# Questions put to a nanobody against ribosomal protein eL33

The target is the large ribosomal subunit protein eL33 from an archaeon of the TACK group, a part of the machinery that makes proteins. The binder is a nanobody, a single antibody domain that usually meets its target through three variable loops, CDR1 to CDR3, carried on a framework. Residues are numbered sequentially along each chain shown.

Target sequence: MIRAPGLIISFRRGPRYQYNRQVLIKILDENIPRRSLVGARVEYVDKHGNRYVGRIVRVHGKGWNNVYRAIFYHGLPGQAINSRVVVIKK

Starting binder sequence: EVQLVESGGGVVQPGGSLRLSCVASRIDVSRTVMAWYRQTPGNQRDWLATIFRDGTKDYADSVKGRFTVSRDNAKNTVYLQMNSLRPEDTALYYCRDLIKDYWGQGTLVTVSS

This is the structural model for those sequences.
Amino acid sequence: MIRAPGLIISFRRGPRYQYNRQVLIKILDENIPRRSLVGARVEYVDKHGNRYVGRIVRVHGKGWNNVYRAIFYHGLPGQAINSRVVVIKK
Amino acid sequence: EVQLVESGGGVVQPGGSLRLSCVASRIDVSRTVMAWYRQTPGNQRDWLATIFRDGTKDYADSVKGRFTVSRDNAKNTVYLQMNSLRPEDTALYYCRDLIKDYWGQGTLVTVSS
């Protein structure tokens, strides 16, 4: 089981939807093999203790900057930018 | 332009303590996310600890309970307090601005008896 700390660096949007479910996550541990976190669970907890859950869906770009695209099941608040997340893979 | 300067490294016996400092210039440590890493020759850098904008802290399992990251906004400085040091903690220690992706030059810590 891998627990990797990450940082939400931006929101992304789909072409037809205006919701903040899709984010870029920078993984802080640079020893994790590229692409190995695809499919991993991601968790964000806001300052009120609300838990948001999502999944890593792909490596972002070429993956050289250790960034992944994740989709959360529910929209994140705007203050999630530059906040801590935990990425968990069995 | 942006500089991160680590200091406080040295030689210490097992079980000892050191406090590392990372003084930043041209960035505000309170408005970014700062981290500590270490590296031994021939190996990749290991993440150790992060202090987020809101003061939340996160640690690698290998150092949890022994290392503490902290920040002094008035001095624009981030610290790594290292306790119960072991020979395997011997490394070059770096601070990093995770948002702008700047690295310091590193400070050497040697733990030996």

How does the starting design sit? In the model it lies against target strand residues Pro5 to Leu7, the loop from Leu28 to Asn31, and the stretch from Asn82 to Arg84. CDR1 offers Val33, which rests on target Leu7. In CDR2, binder Phe52 covers target Leu7, Ser83 and Arg84, while Asp58 forms a salt bridge with Arg84. In CDR3, Arg96 pairs with target Glu30 and Asp101 with target Lys26. The framework joins in too: binder Trp47 lies on target Pro5 and Leu28, and Asp46 hydrogen-bonds to target Asn31.

The structures are predicted, and every verdict on binding comes from a computed reading of the modelled interface, not from a laboratory measurement. Each candidate is compared with the reference, meaning the best design so far.

## 1. L98G in CDR3

What if binder Leu98 gives up its side chain? The edit is L98G. The leucine rests on target Leu28, and its backbone hydrogen-bonds to target Lys26.

The calculation favors the edit, and L98G is carried into the reference. Gly98 keeps the backbone bond to Lys26 but loses the packing on Leu28. Nearby, binder Phe52 now reaches Leu28, and Arg45 gains a backbone hydrogen bond to target Asn31. Perhaps the smaller residue leaves room for its neighbors to settle closer.

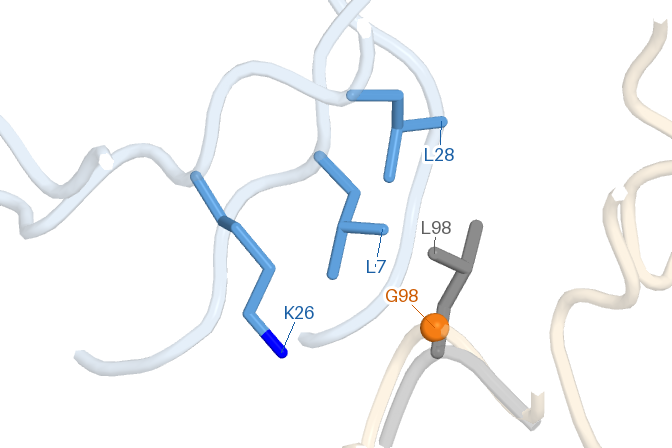
The L98G edit, with the old side chain in gray, the new residue in orange and target residues Leu7, Lys26 and Leu28 in blue. The close-ups each come from a single predicted structure, whose polar contacts are dashed; the discussion ignores those that don't recur across predictions.

## 2. R96K in CDR3

Can one positive residue stand in for another? R96K tests this at binder Arg96, which forms a salt bridge with target Glu30 while sitting near the like-charged Lys26.

The candidate ranks worse, so the reference keeps Arg96. Lys96 remains near target Lys26, but the salt bridge with Glu30 is gone, as is the backbone hydrogen bond from binder Ile99 to Lys26. The likely cost is an unfavorable charge pairing left without its favorable partner.

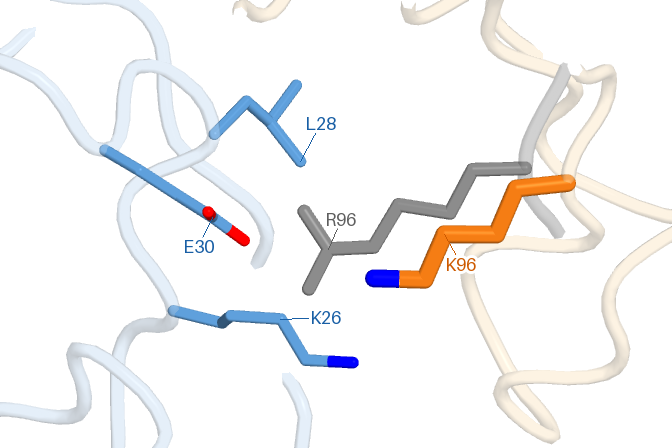
The R96K edit beside target residues Lys26, Leu28 and Glu30.

## 3. F52R, T56V and G98L together

What happens when CDR2 and CDR3 change at once? F52R replaces an aromatic ring that packs on target Leu28 and Arg84, T56V replaces a threonine resting on Arg84, and G98L brings back the original leucine.

Predicted binding is much weaker, and none of the three edits is kept. Arg52 now packs on target Asn82 and hydrogen-bonds to Ser83, Val56 has no steady partner, and Leu98 covers Lys26 and Leu28. A positive charge brought toward a patch that holds target Arg84 may be part of the problem, but the trio can't be separated.

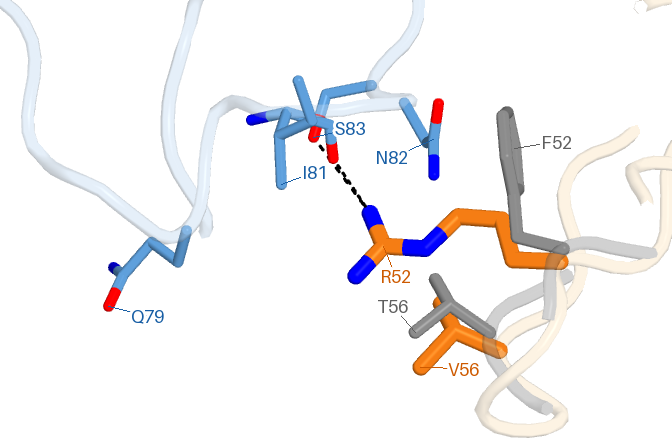
The F52R and T56V edits, with the old binder laid onto the new pose, near target residues Gln79, Ile81, Asn82 and Ser83.

## 4. R53L in CDR2

Does binder Arg53 need its charge? The edit R53L removes it, along with a side chain that packs on target Asn82 and hydrogen-bonds to the backbone of Ile81 and Asn82.

The calculation sees no clear difference, and the reference stays as it was. Leu53 still packs on Asn82, though both hydrogen bonds disappear. Those bonds seem to contribute little to the modelled interaction.

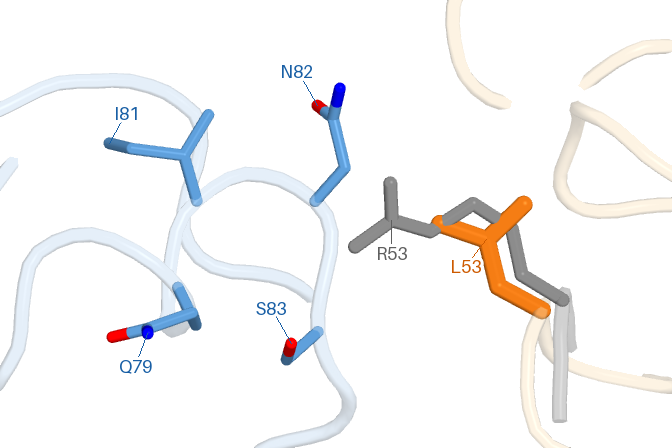
The R53L edit beside target residues Gln79, Ile81, Asn82 and Ser83.

## 5. F52R, K57P and I99L together

Does arginine at position 52 fare differently in other company? Here F52R is joined by K57P, at a lysine with no steady target contact, and by I99L, at an isoleucine that packs on target Asn82 and makes a backbone hydrogen bond to Lys26.

This trio is strongly disfavored, and the reference is unchanged. The model can't place the variant reliably on the target, so there are no dependable new contacts to read, and the loss can't be assigned to any single edit.

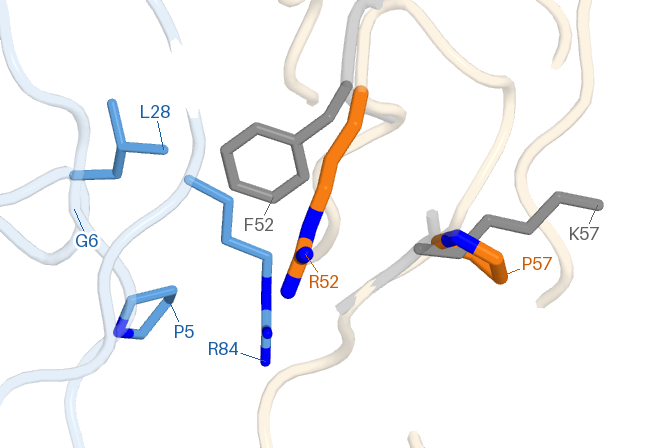
The F52R and K57P edits, with the variant laid onto the earlier design's pose, near target residues Pro5, Gly6, Leu28 and Arg84.

## 6. R53K in CDR2

If leucine can sit at position 53, how about a shorter positive residue? R53K again starts from the arginine that packs on target Asn82 and bonds to the backbone of Ile81 and Asn82.

The score hardly moves, and Arg53 stays in the reference. Lys53 keeps the packing and the hydrogen bond to the Ile81 backbone, while binder Phe52 loses its contact with Leu28. Together with R53L, this suggests a tolerant position.

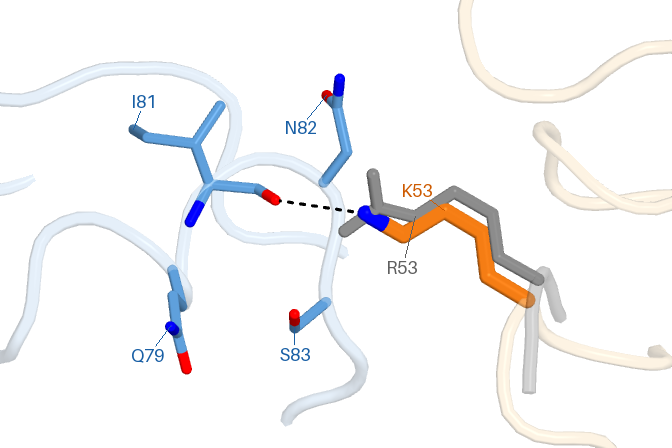
The R53K edit beside target residues Gln79, Ile81, Asn82 and Ser83.

## 7. I99R in CDR3

Could a long polar side chain do more than a greasy one at position 99? I99R replaces the isoleucine that packs on target Asn82 and makes a backbone hydrogen bond to Lys26.

The modelled interaction gets stronger, and I99R joins the reference. Arg99 packs on target Ile9 and Asn82, and its side chain hydrogen-bonds to Asn82 and to the backbone of Ile9. Binder Phe52 also regains Leu7 and Ser83, though it lets go of Leu28. The probable gain is that arginine is long and polar enough to combine packing with hydrogen bonds.

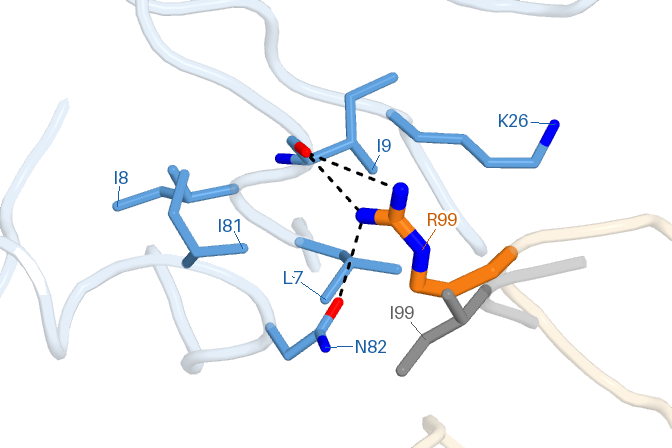
The I99R edit beside target residues Leu7, Ile8, Ile9, Lys26, Ile81 and Asn82.

## 8. T50Q, D58L and R96I together

What if two charged residues turn greasy while a neighbor grows? T50Q enlarges a threonine that packs on target Leu28, D58L removes the partner of target Arg84, and R96I removes the partner of Glu30.

The candidate falls far behind the reference, which keeps all three original residues. The variant has no reliable placement, so its contacts can't be compared. Losing two salt bridges would fit the result, but the edits came as a set.

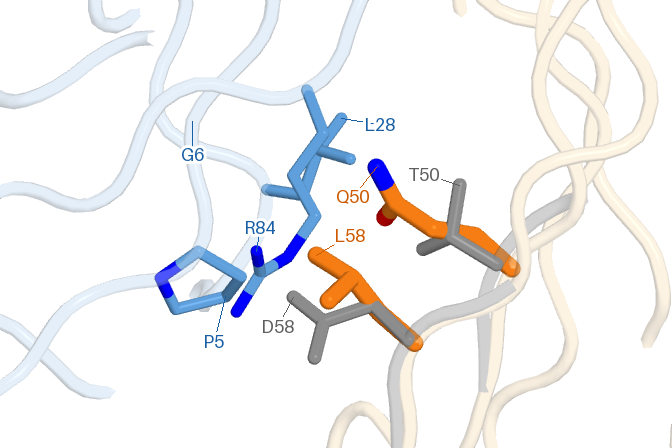
The T50Q and D58L edits, with the variant laid onto the earlier design's pose, near target residues Pro5, Gly6, Leu28 and Arg84.

## 9. R31E, T50D and R96Y together

And if negative charge is added instead? R31E changes a CDR1 arginine that only grazes target Asn82, T50D changes the threonine on target Leu28, and R96Y swaps the partner of Glu30 for an aromatic residue.

Binding is predicted to be greatly impaired, and the reference stands. Once more the modelled pose is too uncertain to yield contacts. Two new acids and a lost arginine may sit badly near target Glu30, yet no single edit can be blamed.

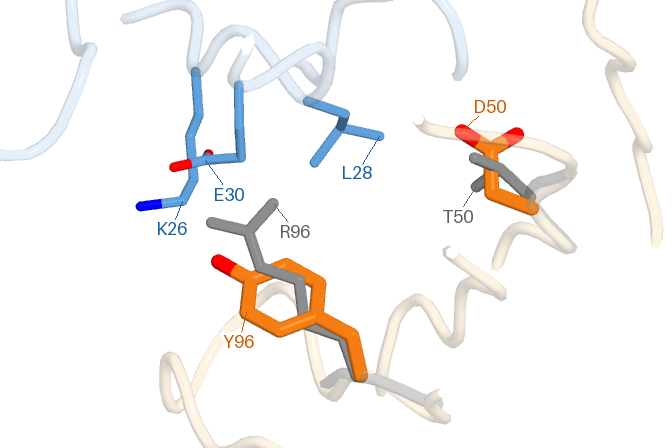
The T50D and R96Y edits, with the variant laid onto the earlier design's pose, near target residues Lys26, Leu28 and Glu30.

## 10. T56D in CDR2

Would an acid at position 56 find target Arg84? T56D puts one where binder Thr56 makes only light contact with that arginine.

There is no clear change in rank, and Thr56 remains. Asp56 touches Arg84 just as lightly and forms no salt bridge in the model. An opposite charge nearby is evidently not enough if the two side chains do not pair.

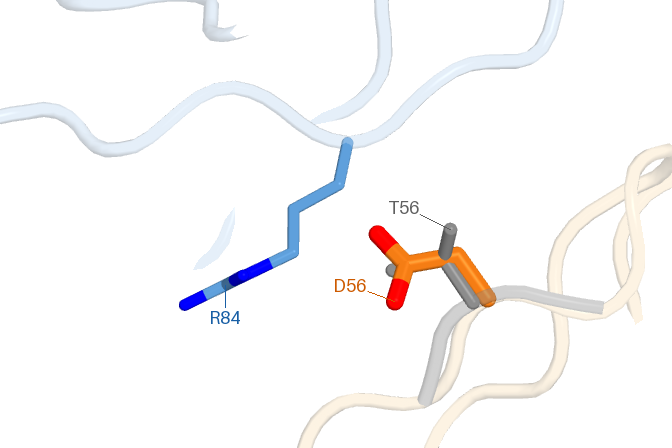
The T56D edit beside target residue Arg84.

## 11. D54S, G98M and R99K together

How much of Arg99's role can lysine take over? R99K tests that, but alongside D54S, at an aspartate that brushes target Ser83, and G98M, at a glycine lightly touching Leu7, Lys26 and Leu28. Arg99 itself holds target Ile9 and Asn82.

The calculation disfavors the set heavily, and the reference is kept. Lys99 packs only on Asn82, Met98 covers Lys26 and Leu28, and Ser54 has no steady contact. The lost hydrogen bonds at position 99 are a plausible cause, though not an isolated one.

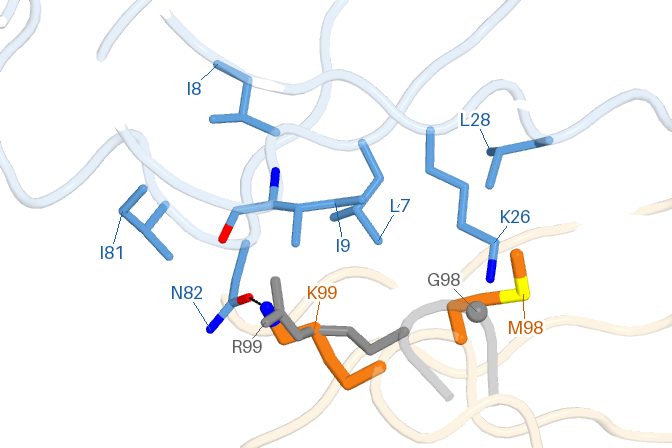
The G98M and R99K edits beside target residues Leu7, Ile8, Ile9, Lys26, Leu28, Ile81 and Asn82.

## 12. K57D in CDR2

Does it matter if a residue without a steady target contact reverses its charge? K57D does this to binder Lys57.

The candidate scores level with the reference, which keeps the lysine. Asp57 has no steady target contact either, which fits the flat result.

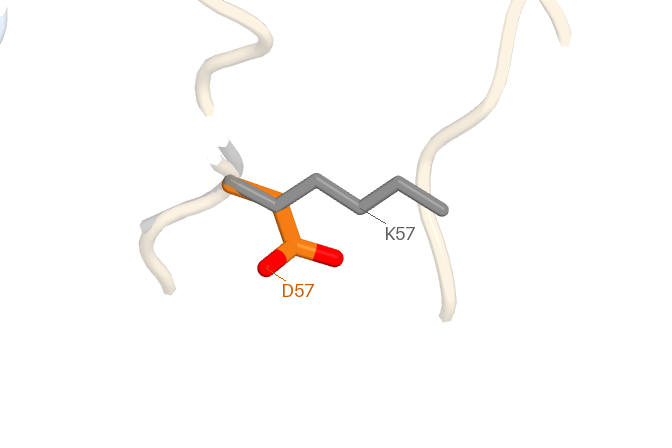
The K57D edit, with no target residue close enough to be drawn.

## 13. D58S in CDR2

Can a small polar residue hold target Arg84 as Asp58 does? The aspartate packs on Arg84 and forms a salt bridge with it; D58S takes away the negative charge.

Predicted binding weakens sharply, so Asp58 stays. Ser58 hydrogen-bonds to Arg84 and packs on target Pro5. Binder Thr56 and the backbone of Lys57 also take up contacts with Arg84, yet these don't make up the difference. The likely reason is the missing charge pair.

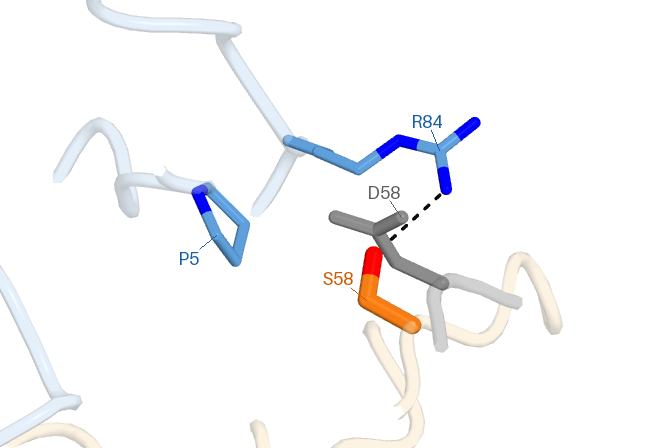
The D58S edit beside target residues Pro5 and Arg84.

## 14. F52Y, R53T and T56V together

What if CDR2 is retouched at three places? F52Y adds a hydroxyl to the ring that lies on target Leu7, Ser83 and Arg84, R53T shortens the arginine packed on Asn82, and T56V replaces the threonine grazing Arg84.

The trio ranks better, and all three edits enter the reference. Tyr52 keeps its predecessor's packing and adds a hydrogen bond to the backbone of target Gly6. Val56 now packs on Arg84, while Thr53 barely meets Asn82. The tyrosine's extra polar group may help, but the gain belongs to the set.

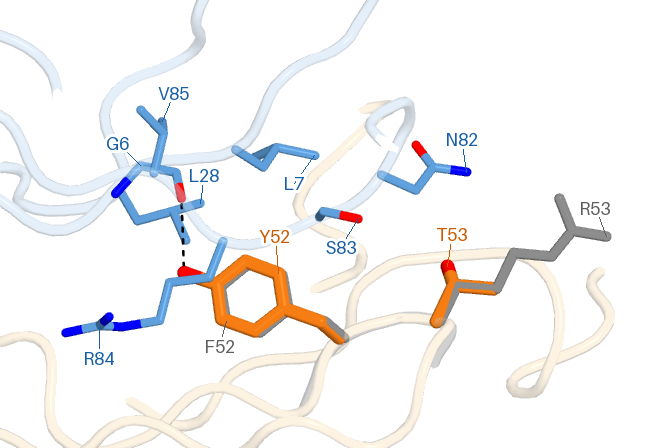
The F52Y and R53T edits beside target residues Gly6, Leu7, Leu28, Asn82, Ser83, Arg84 and Val85.

## 15. Y52N in CDR2

Is the ring at position 52 needed, or would any polar side chain do? Y52N removes the tyrosine that packs on target Leu7, Ser83 and Arg84 and bonds to the Gly6 backbone.

The modelled interaction becomes much weaker, and Tyr52 is retained. Asn52 only skims Asn82 and Ser83, and binder Thr50 and Val56 lose their packing on Leu28 and Arg84. Asparagine is probably too small, and lacks the aromatic surface, to fill this place.

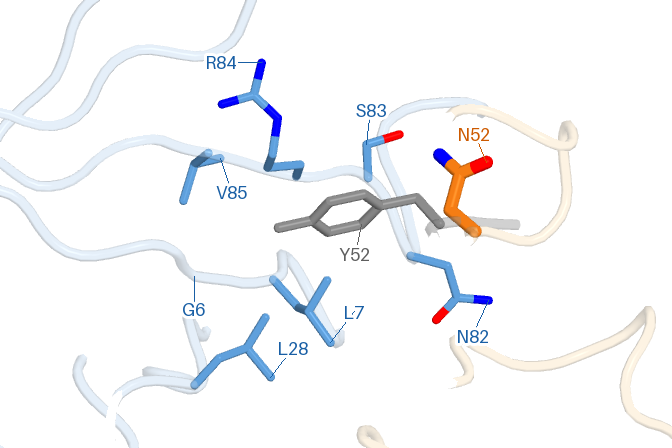
The Y52N edit beside target residues Gly6, Leu7, Leu28, Asn82, Ser83, Arg84 and Val85.

## 16. D54T in CDR2

Can a residue that only brushes the target still matter? D54T replaces the aspartate that lightly touches target Ser83.

The candidate ranks worse, and Asp54 is kept. Thr54 has no steady contact, and binder Gln44 leaves target Asn31. Yet Trp47 gains Asp29, Thr53 gains Asn82, and the Gly98 backbone bonds to Lys26. The contacts don't explain the drop.

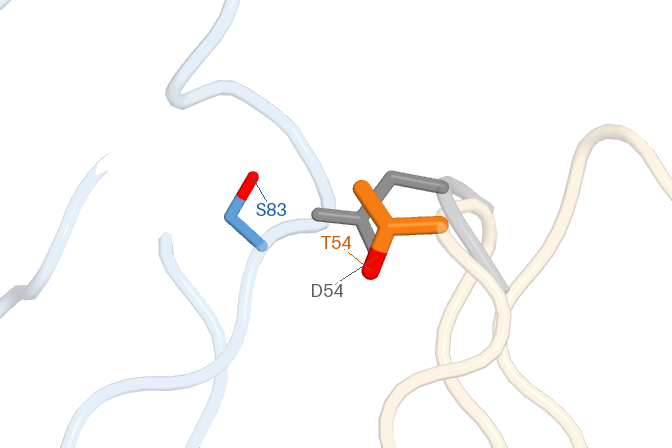
The D54T edit beside target residue Ser83.

## 17. R96H in CDR3

Would histidine serve where lysine did not? R96H again replaces the arginine paired with target Glu30.

It is disfavored by a wide margin, and Arg96 stays. His96 has no steady target contact. Binder Arg45 picks up a salt bridge with Glu30, but this doesn't rescue the score. As with R96K, the residue at 96 no longer pairs with Glu30, which probably accounts for much of the loss.

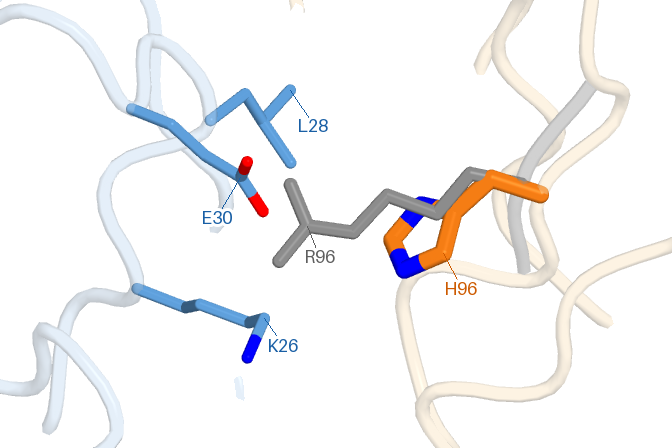
The R96H edit beside target residues Lys26, Leu28 and Glu30.

## 18. R99M in CDR3

Is length alone enough at position 99? R99M keeps a long side chain but drops the charge of the arginine that packs on target Ile9 and Asn82 and hydrogen-bonds to Asn82 and the Ile9 backbone.

Binding is predicted to be weaker, and Arg99 remains. Met99 packs on Leu7, Ile9 and Asn82, but the hydrogen bonds vanish. Packing without those polar contacts seems not to suffice, in line with the earlier gain from isoleucine to arginine.

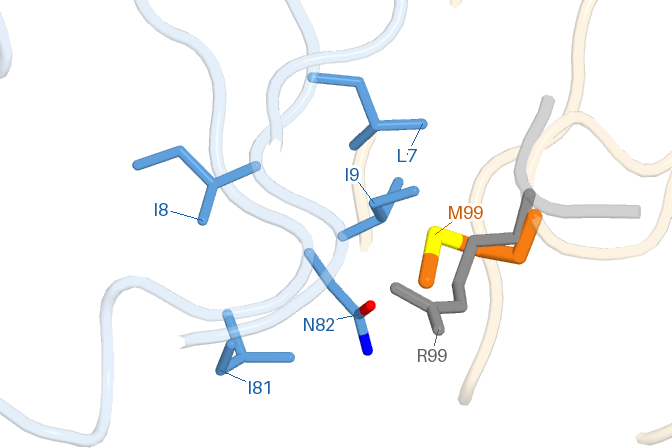
The R99M edit beside target residues Leu7, Ile8, Ile9, Ile81 and Asn82.

## 19. D58E in CDR2

If position 58 needs an acid, does its length matter? D58E lengthens the aspartate that packs on target Arg84 and pairs with it.

The calculation finds the two about equal, and the reference keeps Asp58. Glu58 preserves the salt bridge and the packing, and also rests on target Pro5. Retaining the negative charge likely explains why so little changes.

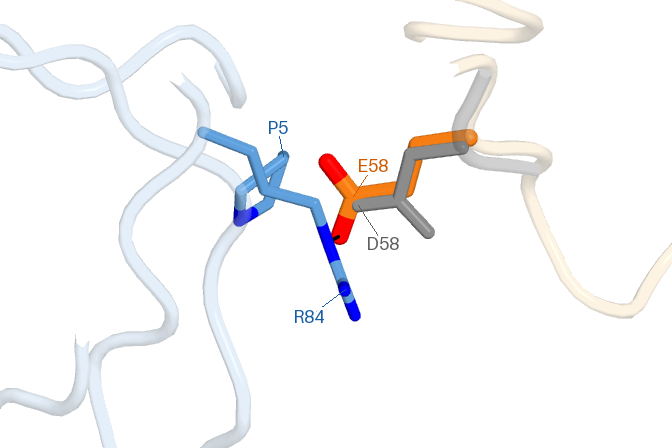
The D58E edit beside target residues Pro5 and Arg84.

## What does this target want from a binder?

The best design overall is the reference left standing, which carries L98G, I99R, F52Y, R53T and T56V. It ranks far better than the starting design in the calculation.

Final binder sequence: EVQLVESGGGVVQPGGSLRLSCVASRIDVSRTVMAWYRQTPGNQRDWLATIYTDGVKDYADSVKGRFTVSRDNAKNTVYLQMNSLRPEDTALYYCRDGRKDYWGQGTLVTVSS

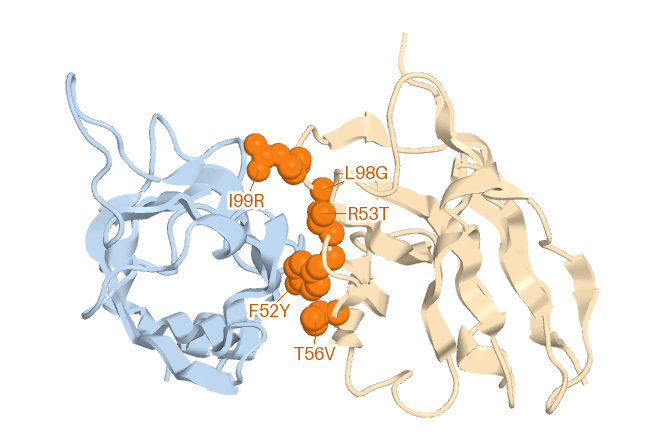
The whole final complex, with the target in pale blue, the binder in pale orange and the side chains that differ from the start as orange spheres.

The predictions favor matching charge at two places. Target Arg84 wants an acid at binder position 58: aspartate and glutamate score alike, while serine costs much. Target Glu30 wants arginine at position 96, since lysine and histidine each rank worse alone.

Position 99 favors arginine, which joins packing on target Ile9 and Asn82 to hydrogen bonds; isoleucine and methionine both do less well. Position 52 calls for an aromatic ring over Leu7, Ser83 and Arg84. Asparagine there is costly, and arginine appears only in losing sets. Tyrosine may improve on phenylalanine, but that comparison was never isolated.

At position 98, glycine is preferred to leucine, and larger residues returned only in losing sets. Asp54 is best left alone, though the reason is unclear. Positions 53 and 57 look tolerant of the single edits tried. So does 56 with aspartate, while valine there appears in both a winning and a losing set. Thr50 changed only in losing sets, so its own weight is unknown. Val33, Tyr37, Gln44, Asp46, Trp47 and Asp101 also line the modelled interface, but were never tested.

What should be avoided, then? Chiefly, breaking the charge pairs with Arg84 and Glu30, losing the ring at 52, or trading Arg99's polar contacts for packing alone.